A binder for this site on bacterial phosphoserine phosphatase faces a mixed chemical problem. It must cover nonpolar side chains that lie among charged groups and exposed backbone, and any polar group it buries needs a partner to replace the water it loses.

Target sequence: MNVYDFDGTIFYSDCSIGFAFWCMKVHPKLWFTFFPGMIWSFIKYKAGVIPNYRLQRNLFSYLTMIDDYDIQIERYWDKYEKRISAWYLAQKRPDDLIISASPECIIGPIAKRLGVKYIATKYDREFGVFLNNLMYAKEKARYIFDHGFPVIDNFYSDSLADTPLALCAEKAYFVKDKATTVVDWPDLDGETMGIVKEKIDTGWNIHLKED

Starting minibinder, 63 residues: MKILFLFLKYLIALKKDGKKLSFKEIKKLRKKFKKIFKKQGVFTKETSKKLNYYAYYYMFELP

Modelled complex:
Amino acid sequence: MNVYDFDGTIFYSDCSIGFAFWCMKVHPKLWFTFFPGMIWSFIKYKAGVIPNYRLQRNLFSYLTMIDDYDIQIERYWDKYEKRISAWYLAQKRPDDLIISASPECIIGPIAKRLGVKYIATKYDREFGVFLNNLMYAKEKARYIFDHGFPVIDNFYSDSLADTPLALCAEKAYFVKDKATTVVDWPDLDGETMGIVKEKIDTGWNIHLKED
Amino acid sequence: MKILFLFLKYLIALKKDGKKLSFKEIKKLRKKFKKIFKKQGVFTKETSKKLNYYAYYYMFELP
Repeated sequence: MNVYDFDGTIFYSDCSIGFAFWCMKVHPKLWFTFFPGMIWSFIKYKAGVIPNYRLQRNLFSYLTMIDDYDIQIERYWDKYEKRISAWYLAQKRPDDLIISASPECIIGPIAKRLGVKYIATKYDREFGVFLNNLMYAKEKARYIFDHGFPVIDNFYSDSLADTPLALCAEKAYFVKDKATTVVDWPDLDGETMGIVKEKIDTGWNIHLKED
Repeated sequence: MKILFLFLKYLIALKKDGKKLSFKEIKKLRKKFKKIFKKQGVFTKETSKKLNYYAYYYMFELP
């Protein structure tokens, strides 16, 4: 089984941010009802006042504010599915898995168009809450192992935050230049591996079973 | 089964000794144990998955 991160790996940009701006263009009221709150959440996050989980929840909150989601997500992907990387399309297989921290409601539709499986962050658009842990860093590795997925032959990601899942794979590849250039996963030395572990551990691990 | 347990014990011993393995060194060690499984005729997809997960567990789950 081959496993791919999505944003910046096989897709040119960030689909959750891109879809947010798409919705703001279609529903201009979101510039007033959503955008100021998101900017304020980003400021609080940079100041260390809120954790990444809270920032992500606020970033996704526009999904609760639109009543035409089903139409807009299809129109968004109609326009932007061409931003899937050519190198991925050339090697795509039906048993591929996309694993992403982006909302499942955004990832699901594009994964279905590609004819592949997906795991993503389950965000409830009705109540604006997470239904699973943020599919980030160690949670990607834990989820794959806990749910009995096949061995990972090849793993692709653009972020060292995915080093946990990269270690779970037979081979790991690092993607550079916004989903364009595939290279070997960096040979992180022992000190750098420790730094990556520390940054992951001191960042946010969002777990449904914790408070 | 015995070899998988030995791999885990070996990783725990390295952690207790304060060894700081690189990404490639961890994968090399995993590959050595996979060769042992193959020579003993006990190599399966499940044992491969567990070896890969123990490499992750050594680095990211152990303190």

Every structure and binding effect described here is computed rather than measured. Each variant makes one edit to the template, meaning the best binder design so far.

## Variant 1: Phe23 to Leu

Phe23, in the binder's second helix, rests against target Thr163, Ala166, Leu167, Trp185 and Met193. Would the Leu variant be a stronger or a weaker candidate for binding?

Result: Neither; it is predicted to be equivalent, and the template stays. Leu touches target Leu167, Leu188 and Met193 and keeps the backbone hydrogen bond to Leu188, which may be enough despite its smaller footprint.

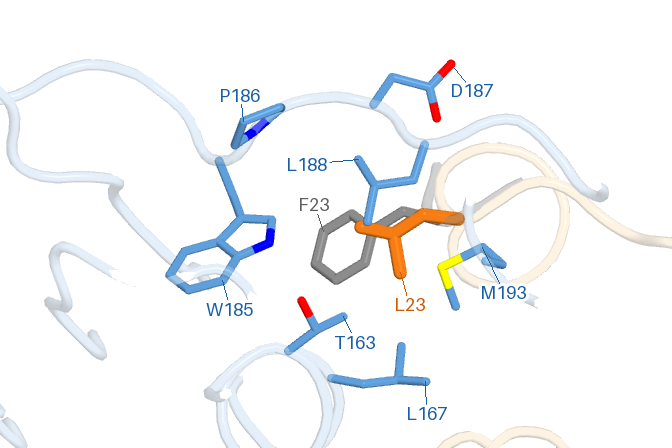
Phe23 to Leu, with the old side chain gray, the new one orange and target residues, including Leu167, Trp185 and Met193, blue. In every panel, a dashed line is a polar contact in that particular model; some don't hold up in repeat predictions, and the text doesn't count them.

## Variant 2: Leu62 to Ile

Leu62, in the binder's tail, only grazes target Lys197. Hypothetically, would Ile make binding worse or better?

Result: Neither better nor worse, as modelled, so Leu stays. Ile is just as peripheral, which probably makes its different branching unimportant.

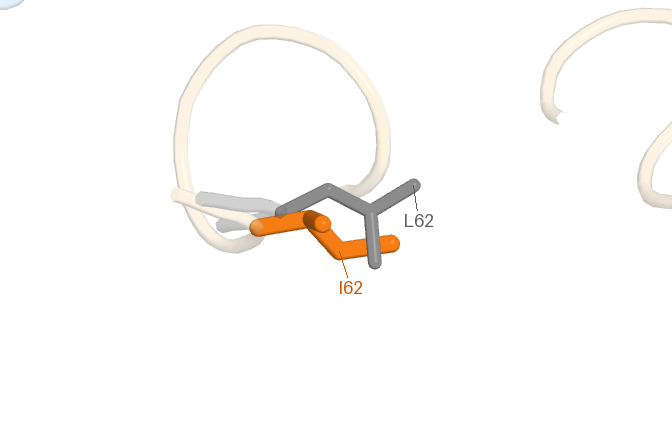
Leu62 to Ile, with no target residue near enough to draw.

## Variant 3: Lys49 to Met

Lys49, in the binder's third helix, hydrogen-bonds to the backbone of target Phe149 and touches Pro150 and Val151. How should the Met variant rank against the template?

Result: Level in predicted binding, so Lys stays. Met loses the hydrogen bond but lies against target Phe145 and Val151, perhaps an even trade of polar for nonpolar contact.

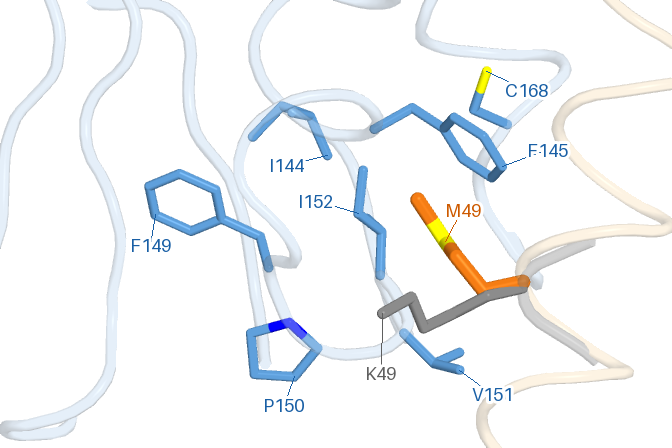
Lys49 to Met, near target Phe145, Phe149, Pro150 and Val151.

## Variant 4: Tyr53 to Trp

The binder's Tyr53, also in the third helix, leans on target Phe145. What is the predicted effect of Trp on binding?

Result: Neutral. Tyr stays. The larger ring also reaches target Ala141 and Arg142, but that extra coverage appears to add little.

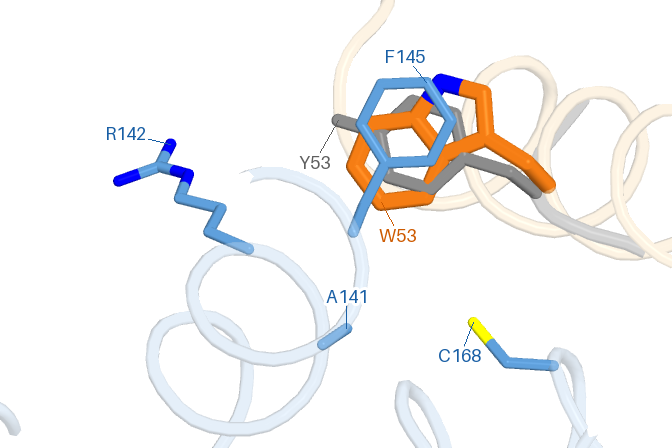
Tyr53 to Trp, near target Ala141, Arg142 and Phe145.

## Variant 5: Leu21 to Ile

Leu21, in a binder loop, makes only glancing contact with target Gly190 and Met193. Would the Ile variant be a stronger or a weaker candidate?

Result: Neither; computed binding is about the same, and Leu stays. Ile skims the same residues, suggesting that neither isomer contributes much directly.

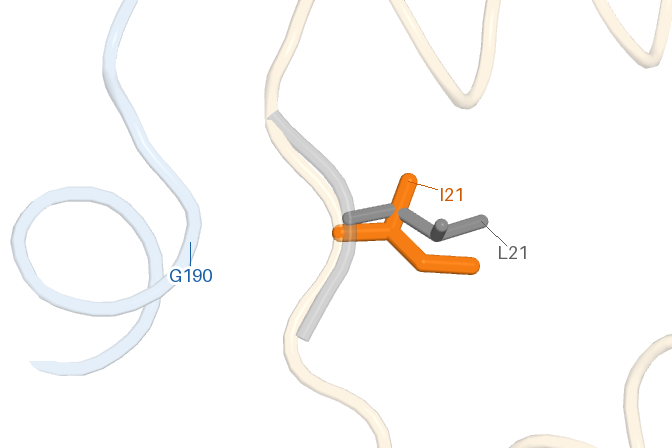
Leu21 to Ile, near target Gly190.

## Variant 6: Lys20 to Ile

Lys20, in the same binder loop, sits against target Gly190. Would Ile be expected to make binding worse or better?

Result: Neither, and the template keeps Lys. Ile preserves the contact, so the positive charge seems dispensable here.

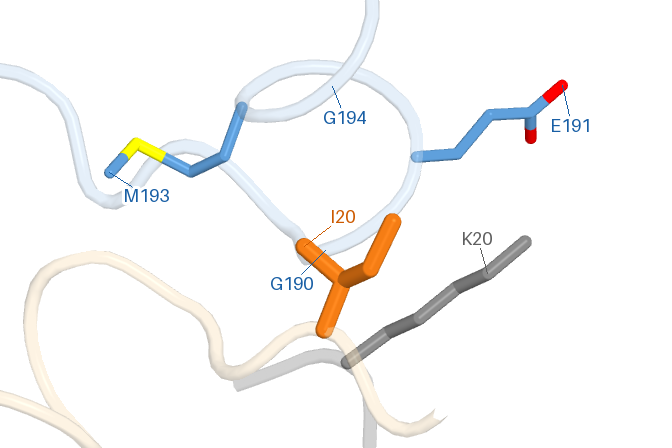
Lys20 to Ile, near target Gly190, Glu191 and Met193.

## Variant 7: Ile26 to Trp

Ile26, in the binder's second helix, meets target Leu167. Where should the Trp variant rank against the template?

Result: Below it in predicted binding, so Ile stays. Trp still meets Leu167, but binder Phe60 loses target Val196 and Ile200, and binder Tyr56 loses target Lys138. The bulky ring may displace the neighbouring helix, a cost that new backbone hydrogen bonds from binder Phe60 and Leu62 apparently fail to repay.

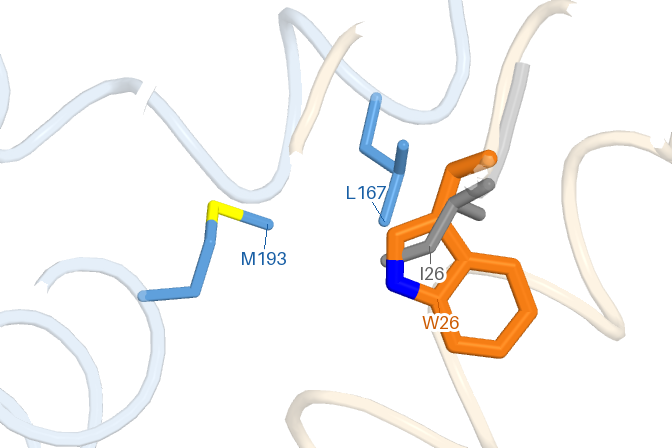
Ile26 to Trp, near target Leu167 and Met193.

## Variant 8: Lys24 to Tyr

Lys24, in the binder's second helix, touches target Asp187 and hydrogen-bonds to it through the binder backbone. What is the computed effect of Tyr on binding?

Result: Neutral. Lys stays. Tyr keeps both interactions, lies against target Trp185 and hydrogen-bonds to its backbone. These additions may merely offset the loss of a positive charge near Asp187.

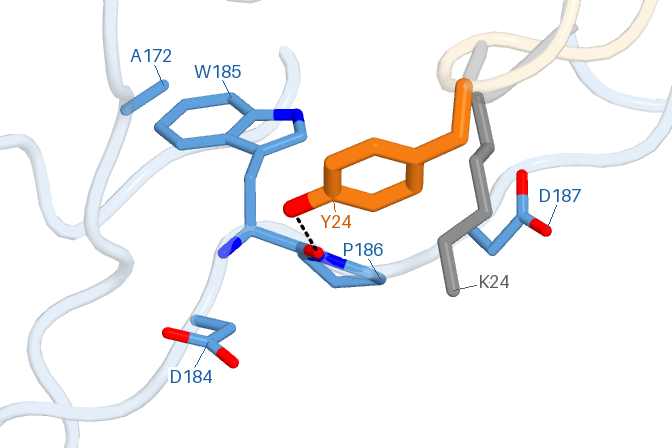
Lys24 to Tyr, near target Trp185 and Asp187.

## Variant 9: Tyr53 to Phe

This edit removes the hydroxyl from the binder ring that leans on target Phe145. Would the Phe variant be a stronger or a weaker candidate?

Result: Neither; it seems equivalent in the prediction, and Tyr stays. Phe retains the contact. Since Tyr, Trp and Phe fare alike, an aromatic ring probably suffices.

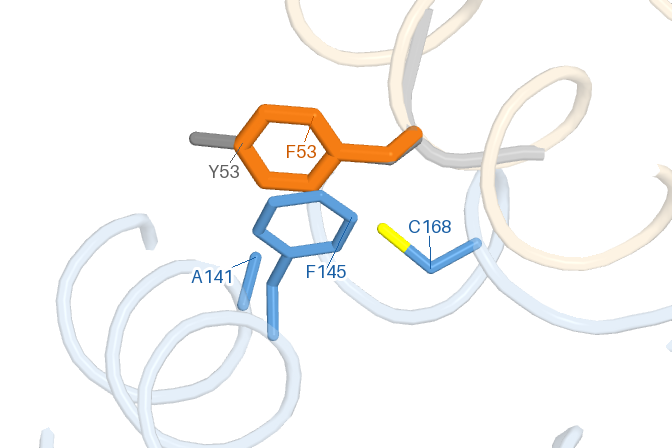
Tyr53 to Phe, near target Ala141, Phe145 and Cys168.

## Variant 10: Glu61 to Arg

Glu61, at the end of the binder's third helix, forms a salt bridge with target Arg142. Hypothetically, would Arg make binding worse or better?

Result: Worse, as modelled, so Glu stays. Arg loses the salt bridge and only brushes target Lys138. A positive side chain likely suits this basic patch poorly.

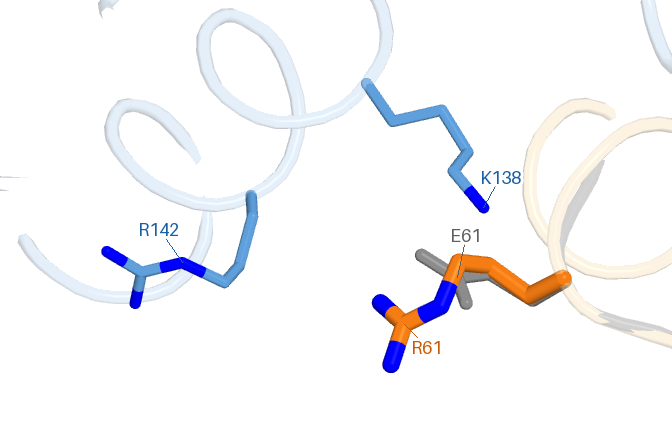
Glu61 to Arg, near target Lys138 and Arg142.

## Variant 11: Glu61 to Gln

Gln resembles the binder's Glu61, the partner of target Arg142, in shape but is uncharged. How should this variant rank against the template?

Result: Far below it in predicted binding, and Glu again stays. Gln makes no salt bridge and scarcely reaches target Lys138. Both edits here point to the lost negative charge as the likely cost, though the contacts do not explain why Gln fares worse than Arg.

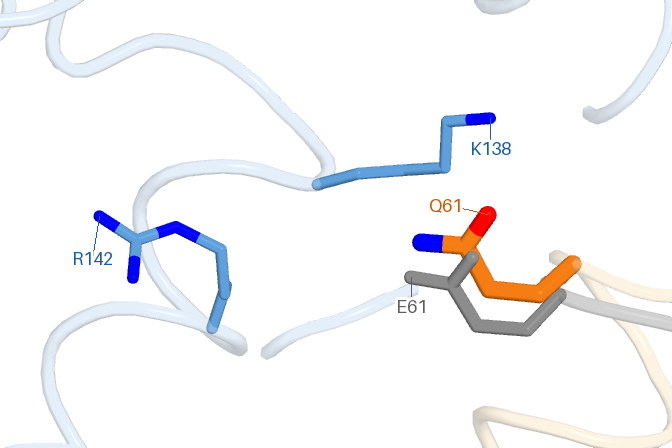
Glu61 to Gln, near target Lys138 and Arg142.

## Variant 12: Ala55 to Tyr

Ala55, in the binder's third helix, has only faint contact with target Leu167. What is the predicted effect of Tyr on binding?

Result: Strongly negative. Ala stays. The variant cannot be placed reliably on the target, so there are no new contacts to interpret. One possibility is that the large ring does not fit and disrupts the fold or the interface.

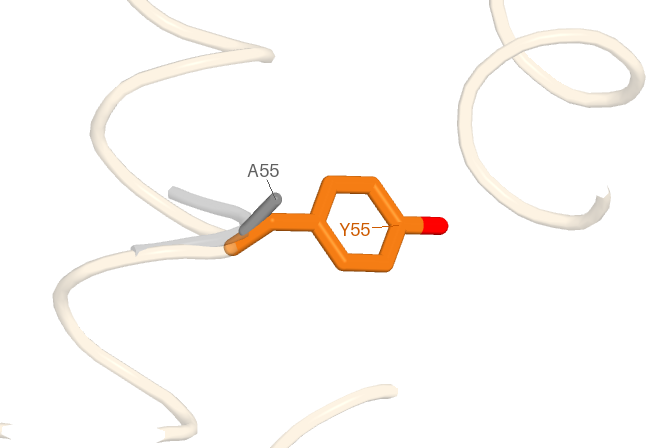
Ala55 to Tyr, with no target residue near enough to draw.

## Variant 13: Met59 to Ala

Met59, in the binder's third helix, nestles against target Leu167, Met193 and Lys197. Would Ala be expected to make binding worse or better?

Result: Better in the prediction, and this variant becomes the template. Ala hardly reaches those residues, so the contacts do not explain the gain. It may relieve crowding or steady the helix.

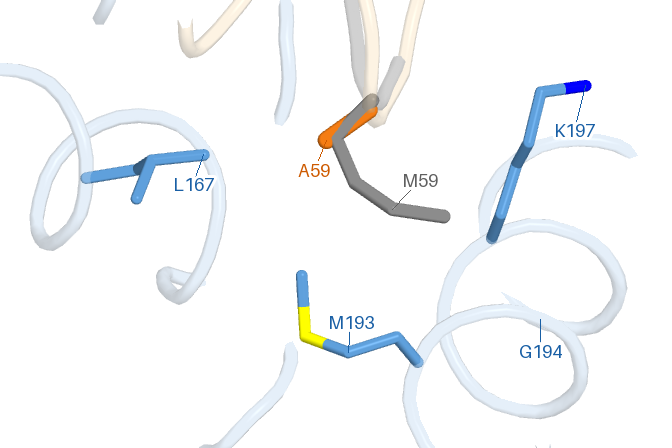
Met59 to Ala, near target Leu167, Met193 and Lys197.

## Variant 14: Ile26 to Phe

In the template carrying Ala59, binder Ile26 still meets target Leu167. Would the Phe variant be a stronger or a weaker candidate?

Result: Weaker, by prediction, so Ile stays. Phe adds contact with target Met193, but binder Phe60 loses target Ile200, as it does with Trp26. Both results suggest that a ring here disturbs the seating of the third helix.

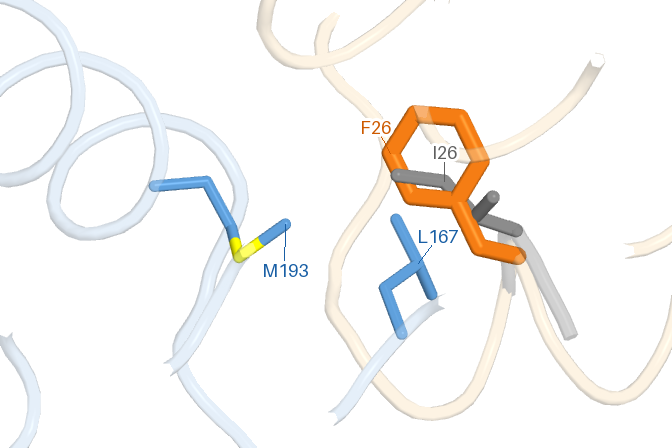
Ile26 to Phe, near target Leu167 and Met193.

## Variant 15: Ser48 to Gln

Ser48, in the binder's third helix, only just reaches target Glu170 in the current template. How should the Gln variant rank against it?

Result: Above it in predicted binding, and the edit is kept. Gln lies against target Val151 and Glu170 and hydrogen-bonds to the latter. Its greater length probably spans a gap that Ser bridges poorly.

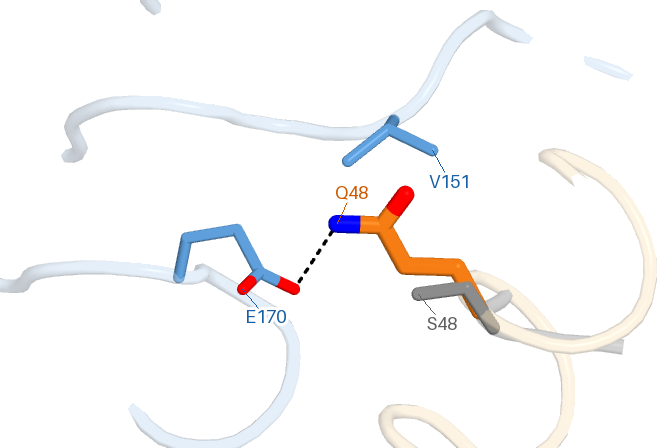
Ser48 to Gln, near target Val151 and Glu170.

## What the predictions favor

The best design combines Met59 to Ala with Ser48 to Gln. Its predicted binding ranks far above that of the start, and its interface is modelled with confidence.

Final sequence: MKILFLFLKYLIALKKDGKKLSFKEIKKLRKKFKKIFKKQGVFTKETQKKLNYYAYYYAFELP

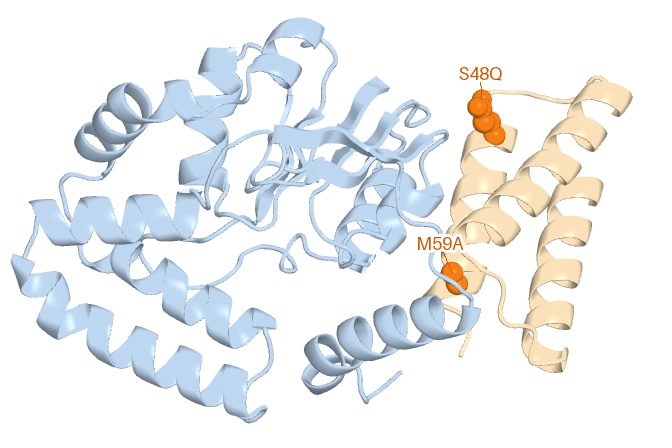
The final complex, with the target pale blue, the binder pale orange and the edited side chains, Gln48 and Ala59, as orange spheres.

The predictions favor a nonpolar centre, with binder Phe23, Ile26 and Phe60 gathered around target Leu167, and binder Tyr56 against target Pro164 and Cys168. Leu serves about as well at binder position 23, as does any ring tried at 53 beside target Phe145. The roles of binder Tyr56 and Phe60 are inferred from contacts alone.

Around that centre, they favor an acid at binder position 61 for target Arg142, and Gln at 48 for target Glu170. Binder Lys27, Lys34 and Asn52 also engage Glu170, while binder Arg30 bonds to nearby target backbone, although no variant tests these four.

Binder positions 20, 21, 24, 49 and 62 tolerate the edits tried without benefit. The predictions prefer Ala to Met at 59, and they argue against aromatic bulk at 26 or 55 and against losing the negative charge at 61.